The binder covers a face made of β-strands and neighbouring loops on an arrestin-like N-terminal domain-containing protein from Thermogutta sp. Hydrophobic side chains lie there among arginines and glutamates. All structures and binding effects described here come from computation, and none has been measured in a laboratory.

The target sequence: MEPTILVRLDSPRTTFQPGETLSGEFRLEGATREQLRAVELSVLWYTDGKGDQDLHVRHFERWAPETGDVIIPGRAFRFSTVLPKSPLSYDGLILRIRWCLRLRVFLKEGGEVHEEIPFRLGRTAPARVKLA

The binder is a nanobody, numbered sequentially along its chain, and starts as: EVQLVESGGGLVQAGGSLRLSCAASGSDIRFHVSRWYRQAPGKQRELVASILYDGSTDYVDSVKGRFTISRDNAENTLYLQMNSLKPEDTAVYYCWDVDLRKGSKEYWGQGTQVTVSS

Folding the sequences together gives this model.
């Protein structure tokens, strides 16, 4: 059975200010310890637009039994990171900057499940230039 | 096909220095989270250092101030500068990268031996 990833943010908002703390917890359901190869948590932003996508990791945590980490299904795991001053979320016509929290769970038998929670950094409206 | 190849290990006296390299091919590591791990005989593999895209770094306490992780994006190479080496730093050192853009692609090198003698 594939595990389920349950994520809860301490602040149930979708918009955060630069310098604010993004924090919360996650837990894994529906899997045994023996089934899990690794769990990764990342806070990242990526570009969307013309050309290749750029992706930038701001915060990264990894738990794997092979490196001595403990993964206990059903237990809550806390995370916390201070969001940077830049880049802000941006919805331009040519370039978009999107932020998310991402959880990835890798299984020893192969395969992966993931959960992605988008959020905005800053109070940036879509960048529509003031045209006359 | 992505490969990571470590080099720069060897035998060194306590107090000495070594620089490990991890040459990557088949993928652009500037978009990866990159790390060095080490495994001493009879112990579990442990994290030594991490570097993120923005250049921010983190280290296990036992190596802070002595080891420096860095990356040369033009040469697609990850480095670990190890200064003030101690016998307890003796281990096989592994580079590790994960590419968060393209699914669950993580990569391990084959390791390079570092031996620190008194």
């Amino acid at each position: 059975m594939e595990p389920t990833i349950l994520v809860r943010l301490d602040s149930p908002r979708t918009t955060f200010q630069p310098g604010e703390t993004l924090s919360g917890e996650f837990r894994l359901e529906g899997a045994t310890r023996e089934q899990l190869r690794a769990v990764e948590l990342s806070v990242l932003w990526y570009t969307d637009g013309k050309g290749d996508q750029d992706l930038h990791v701001r915060h990264f945590e990894r738990w794997a039994p092979e490196t001595g980490d403990v993964i206990i299904p059903g237990r809550a795991f806390r995370f916390s990171t201070v969001l940077p001053k830049s880049p802000l979320s941006y919805d331009g016509l040519i370039l978009r900057i999107r932020w998310c929290l991402r959880l990835r769970v890798f299984l020893k038998e192969g395969g992966e499940v993931h959960e992605e929670i988008p959020f905005r950094l800053g109070r940036t409206a879509p960048a529509r230039v003031k045209l006359a | 096909e992505v490969q990571l190849v470590e080099s720069g290990g060897g035998l060194v006296q306590a107090g000495g220095s070594l620089r490990l390299s991890c040459a990557a091919s088949g993928s652009d590591i500037r978009f990866h989270v990159s790390r060095w791990y080490r495994q001493a005989p009879g112990k579990q593999r442990e994290l030594v250092a991490s570097i993120l895209y923005d250049g921010s770094t983190d280290y296990v306490d036992s190596v802070k101030g002595r080891f420096t992780i860095s990356r040369d994006n033009a040469e697609n190479t990850l480095y670990l500068q190890m200064n003030s080496l101690k016998p307890e730093d003796t281990a096989v050192y592994y580079c590790w990268d994960v590419d968060l853009r393209k699914g669950s692609k993580e990569y391990w090198g084959q390791g390079t031996q570092v031996t620190v003698s008194s």

Initially, binder V33 and R35 in CDR1, L52 and Y53 in CDR2, and W96, V98, L100 and R101 in CDR3 lie along the target strand from L55 to R62. Binder E106 forms salt bridges with target R37 and R62. Each variant makes one mutation in the running best and is compared with it.

D to E at position 99, in CDR3, is predicted to be harmless, with no real gain either. The aspartate only grazes target R104, and the longer glutamate finds no lasting partner. Binder L52 loses its contact with target V57, at no evident cost. The starting design remains the running best.

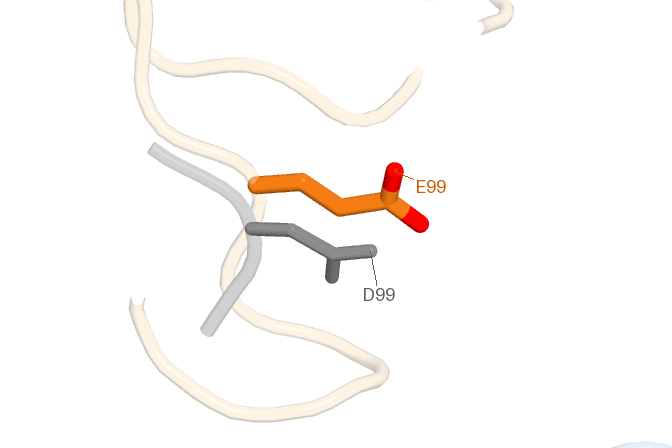
D to E at position 99, with no target residue near enough to draw; close-ups show the old side chain in gray, the new one in orange and target residues in blue. Only one of the repeated predictions is pictured each time, with dashes for its possible hydrogen bonds; the text follows the consensus of the predictions, so the two can differ.

R to Y at position 35, in CDR1, is predicted to destabilize the complex severely. The arginine rests against target F60, whereas the tyrosine variant cannot be placed on the target with confidence. A rigid ring may be unable to follow the path of the flexible arginine chain.

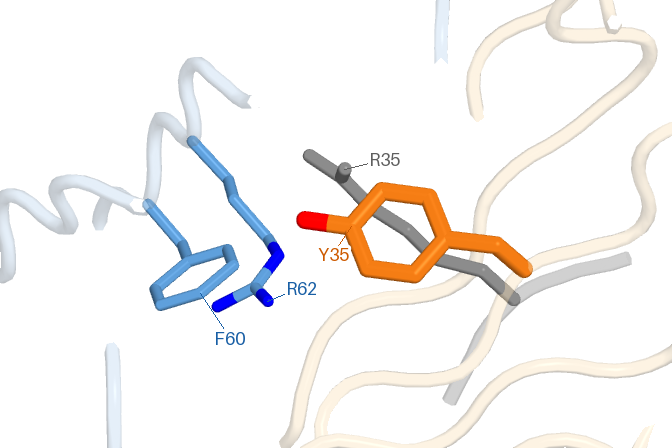
R to Y at position 35, with target F60 and R62.

L to Y at position 52, in CDR2, brings a large predicted loss. The leucine sits against target V57 and R58. With tyrosine, no reliable binding mode emerges, which suggests that a broad, flat ring fits this spot poorly.

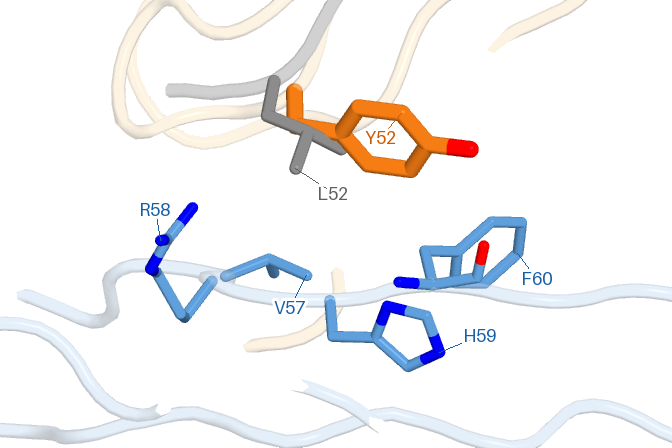
L to Y at position 52, laid onto the earlier design's pose, with target V57, R58, H59 and F60.

V to I at position 33, in CDR1, is predicted to impair binding greatly. The valine nestles against target V57 and F60. Isoleucine adds just one carbon, yet the binder's placement becomes uncertain, so there may be little spare room here.

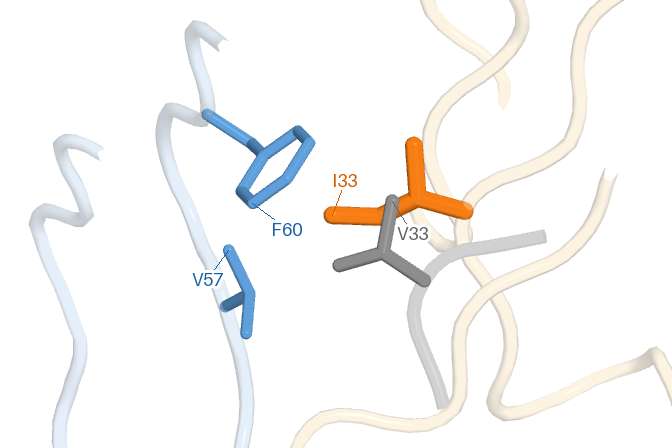
V to I at position 33, with target V57 and F60.

Y to N at position 53, in CDR2, is predicted to stabilize the complex substantially. The tyrosine simply leans on target H56. Asparagine keeps that contact and adds hydrogen bonds to the backbone of target L55 and V57. Its short amide can both donate and accept hydrogen bonds, which suits the exposed backbone of a strand and probably explains the gain. This variant becomes the running best.

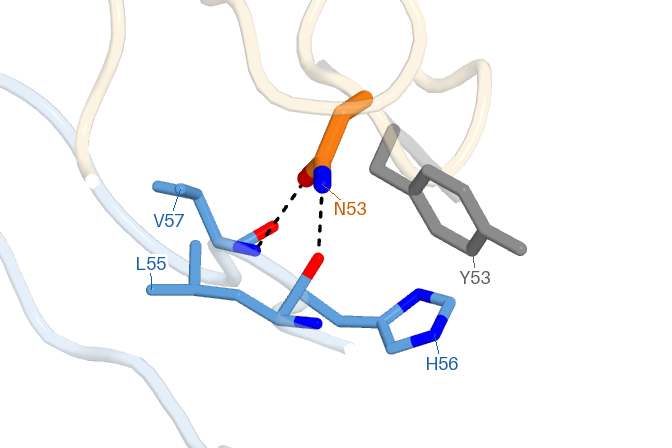
Y to N at position 53, with target L55, H56 and V57.

For L to R at position 100, in CDR3, the prediction is a steep loss. The leucine lies against target L55, V57 and F60. Arginine keeps the V57 contact and a backbone hydrogen bond to target R102, and gains a salt bridge with target E40 and a hydrogen bond to S42. However, it gives up L55 and F60 and brings positive charge near target R104, while binder R35 ends up near the like-charged target R62. The new polar bonds apparently cannot repay the lost packing and added repulsion.

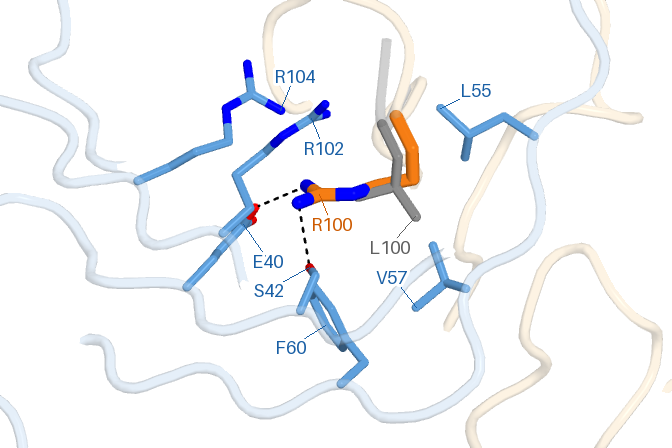
L to R at position 100, with target E40, S42, L55, V57, F60, R102 and R104.

N to A at position 53 is predicted to be harmful. Alanine only brushes target V57, without the asparagine's backbone hydrogen bonds or its contact with target H56. Other contacts shift too, but the result suggests that asparagine contributes more than small size.

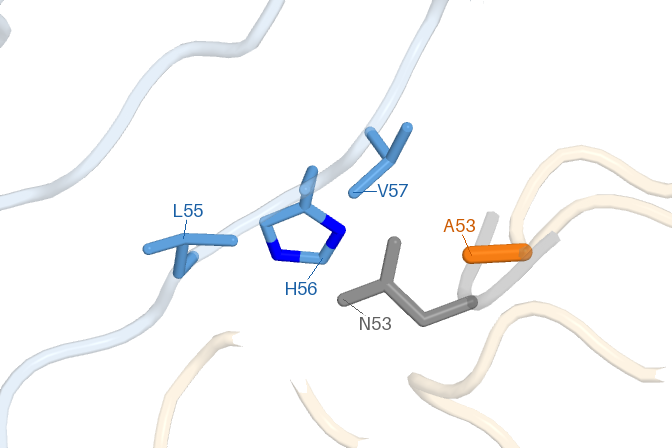
N to A at position 53, with target L55, H56 and V57.

N to W at position 53 is predicted to weaken binding sharply. The amide that bonds to target L55 and V57 is gone, and the variant has no dependable position on the target. The bulky indole probably cannot approach the strand in the same way.

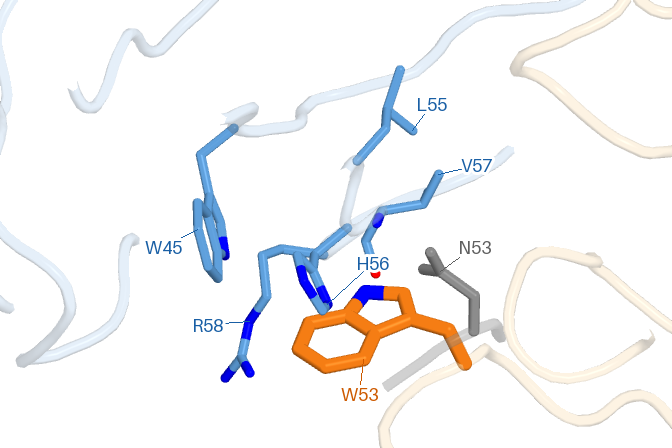
N to W at position 53, with target W45 and L55 through R58.

A large predicted loss follows V to L at position 33. Where valine fits against target V57 and F60, leucine leaves the arrangement of the complex in doubt. Like isoleucine, it is hydrophobic but larger, which again points to limited space.

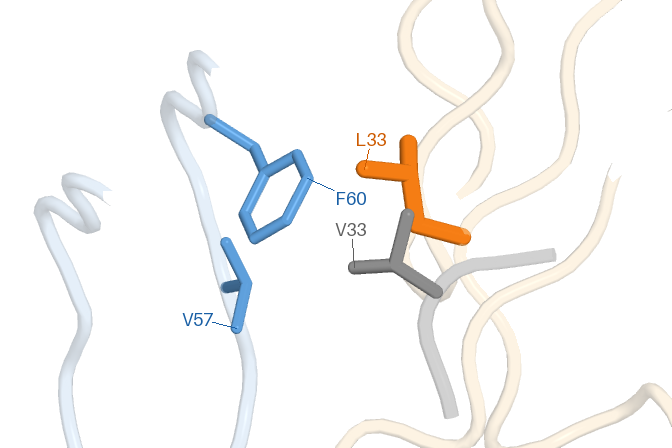
V to L at position 33, with target V57 and F60.

L to Y at position 100 is predicted to be very harmful. Tyrosine keeps the leucine's contacts with target L55, V57 and F60 and extends to S42 and L44, but loses the backbone hydrogen bond to R102. Binder V98 also leaves target F60, and binder Y37 no longer bonds to target R62. The ring may win its wider reach by displacing the loop, so touching more of the target need not mean a better fit.

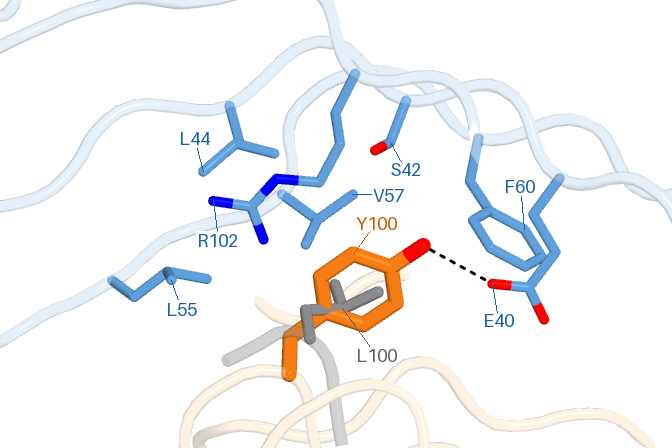
L to Y at position 100, with target residues including S42, L44, L55, V57, F60 and R102.

R to Y at position 35, now alongside N53, is again predicted to destabilize the complex severely. With the arginine gone from target F60, the binder has no convincing placement. The improved CDR2 does not make this mutation tolerable.

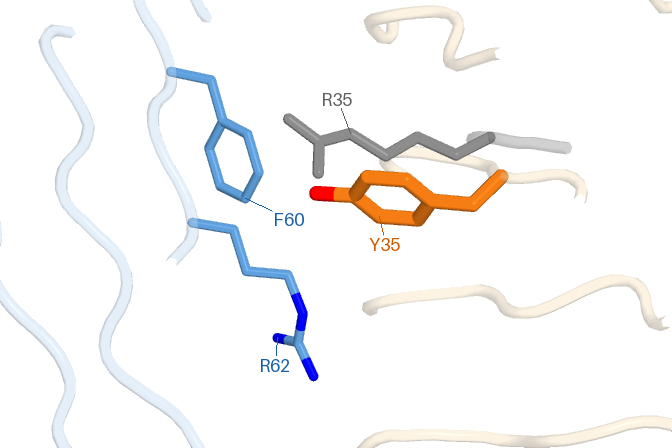
R to Y at position 35, with target F60 and R62.

L to H at position 52 is predicted to impair binding heavily. The leucine's packing against target V57 and R58 gives way to an unsettled complex. Histidine is smaller than tyrosine, but it too is a flat, polar ring replacing an aliphatic side chain.

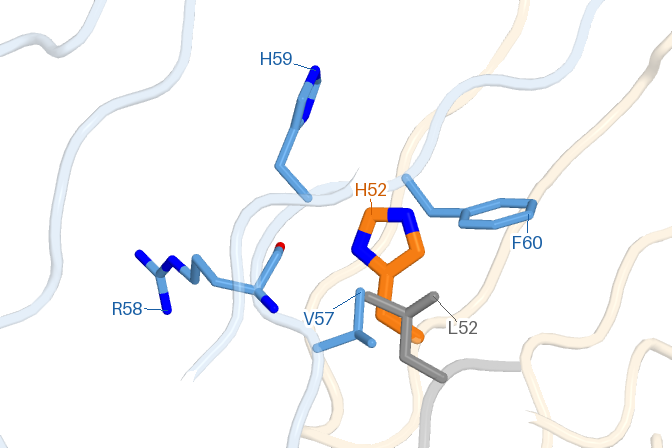
L to H at position 52, with target V57, R58, H59 and F60.

V to L at position 98, in CDR3, gives a large predicted loss. Both side chains touch target F60, so the differences lie elsewhere. Binder V33 loses target V57, binder Y37 loses its hydrogen bond to target R62, and binder E106 comes near the like-charged target E66. The larger side chain may nudge the binder out of position.

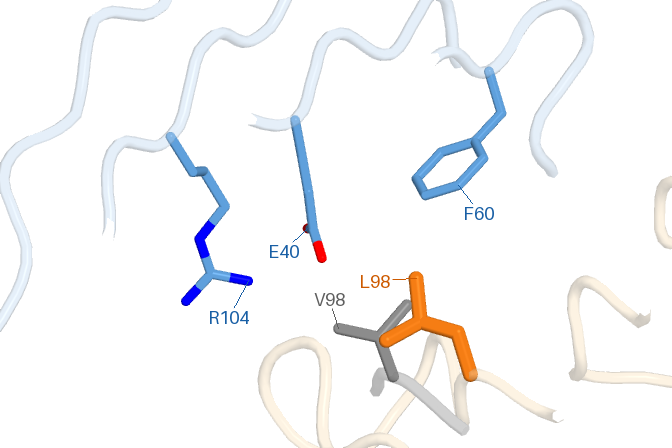
V to L at position 98, with target E40, F60 and R104.

I to S at position 29, in CDR1, is predicted to improve binding. Neither side chain holds a contact with the target. Binder H32 now settles on target L55, while binder F31, Y37 and V98 lose contacts with target D54, R62 and F60 respectively. These changes do not clearly explain the gain, though a shift in the shape of CDR1 is plausible. S29 joins N53 in the running best.

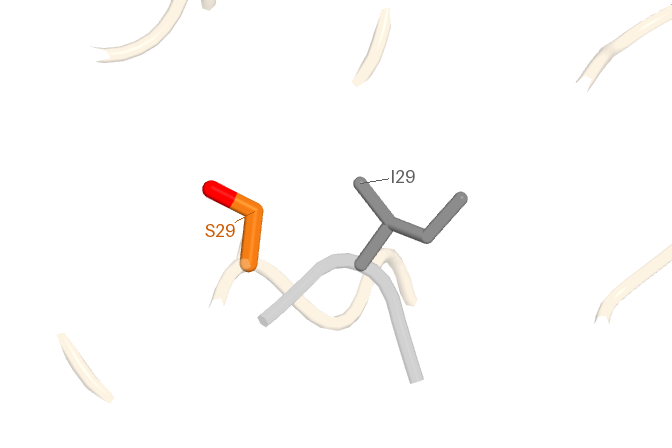
I to S at position 29, with no target residue near enough to draw.

V to L at position 98, with S29 present, is predicted to leave binding essentially unchanged. Here the valine only skims target E40, while leucine reaches both E40 and F60, and binder E106 no longer sits near the like charge of E40. The looser fit of valine in this design may leave room that was missing before. The running best keeps V98.

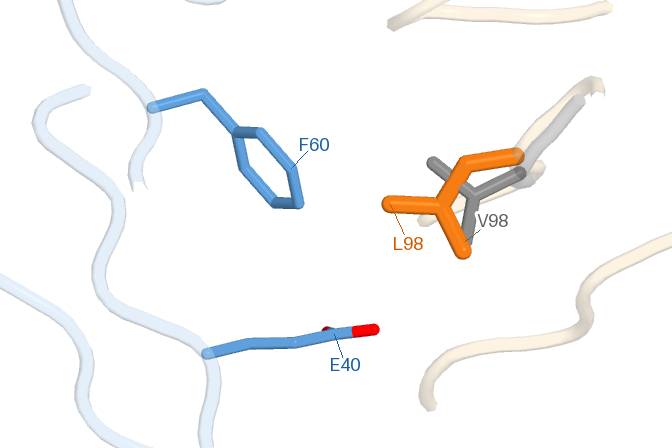
V to L at position 98, with target E40 and F60.

V to P at position 33 is predicted to destabilize the complex. Proline touches target V57 and F60 just as valine does, so the contacts do not explain the loss. Its ring restricts the backbone and removes an amide hydrogen, which may matter even when the size is suitable.

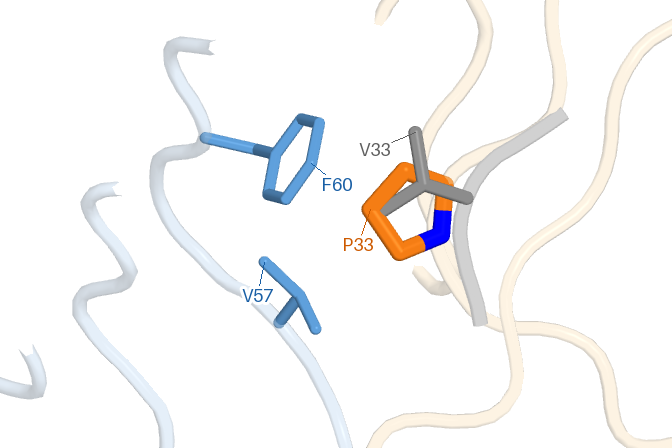
V to P at position 33, with target V57 and F60.

L to F at position 52 is predicted to impair binding greatly. In this design the leucine touches target V57, and phenylalanine extends to H59 and F60 as well. Binder R35 gains a hydrogen bond to the backbone of target F60, and binder W108 gains one to target E66. These additions do not account for a loss. Since tyrosine and histidine also fare badly, ring shape is a likelier problem than polarity alone.

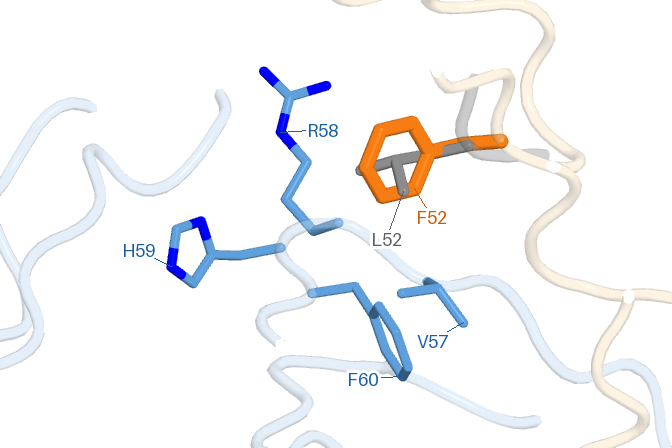
L to F at position 52, with target V57, R58, H59 and F60.

The best design overall carries Y to N at position 53 and I to S at position 29. Its interface is modelled with confidence, and it is predicted to bind far better than the start.

Its sequence: EVQLVESGGGLVQAGGSLRLSCAASGSDSRFHVSRWYRQAPGKQRELVASILNDGSTDYVDSVKGRFTISRDNAENTLYLQMNSLKPEDTAVYYCWDVDLRKGSKEYWGQGTQVTVSS

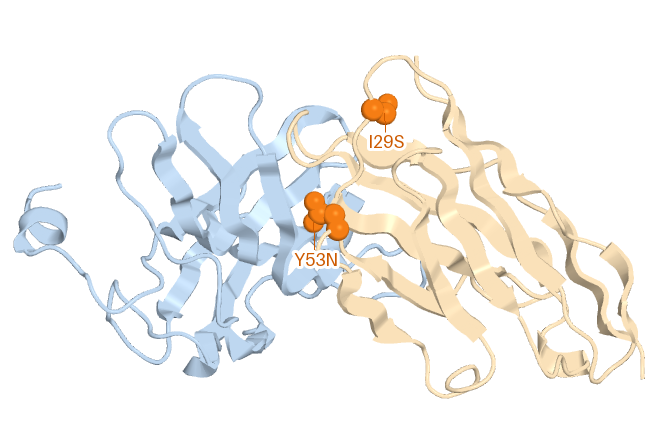
The whole final complex, with the target in pale blue, the binder in pale orange and the side chains that differ from the start as orange spheres.

The predictions favor a binder that fits closely around target L55, V57 and F60. That means valine at binder position 33, leucine at 52 and 100, and arginine at 35, with binder W96 also covering target F60 and R62. Position 53 does best with asparagine, whose short amide bonds to the strand's backbone. Serine is preferred to isoleucine at 29, apparently indirectly. Around this core, binder R30, D54 and E106 pair with target D52, R58 and R37/R62 respectively, although no variant tests those salt bridges.

The predictions disfavor rings at binder positions 35, 52 and 100, arginine at 100, alanine or large aromatics at 53, and either added bulk or proline at 33. Lengthening the side chain at 98 or 99 offers no gain. On this surface, a close fit and well-placed backbone hydrogen bonds appear to count for more than extra reach.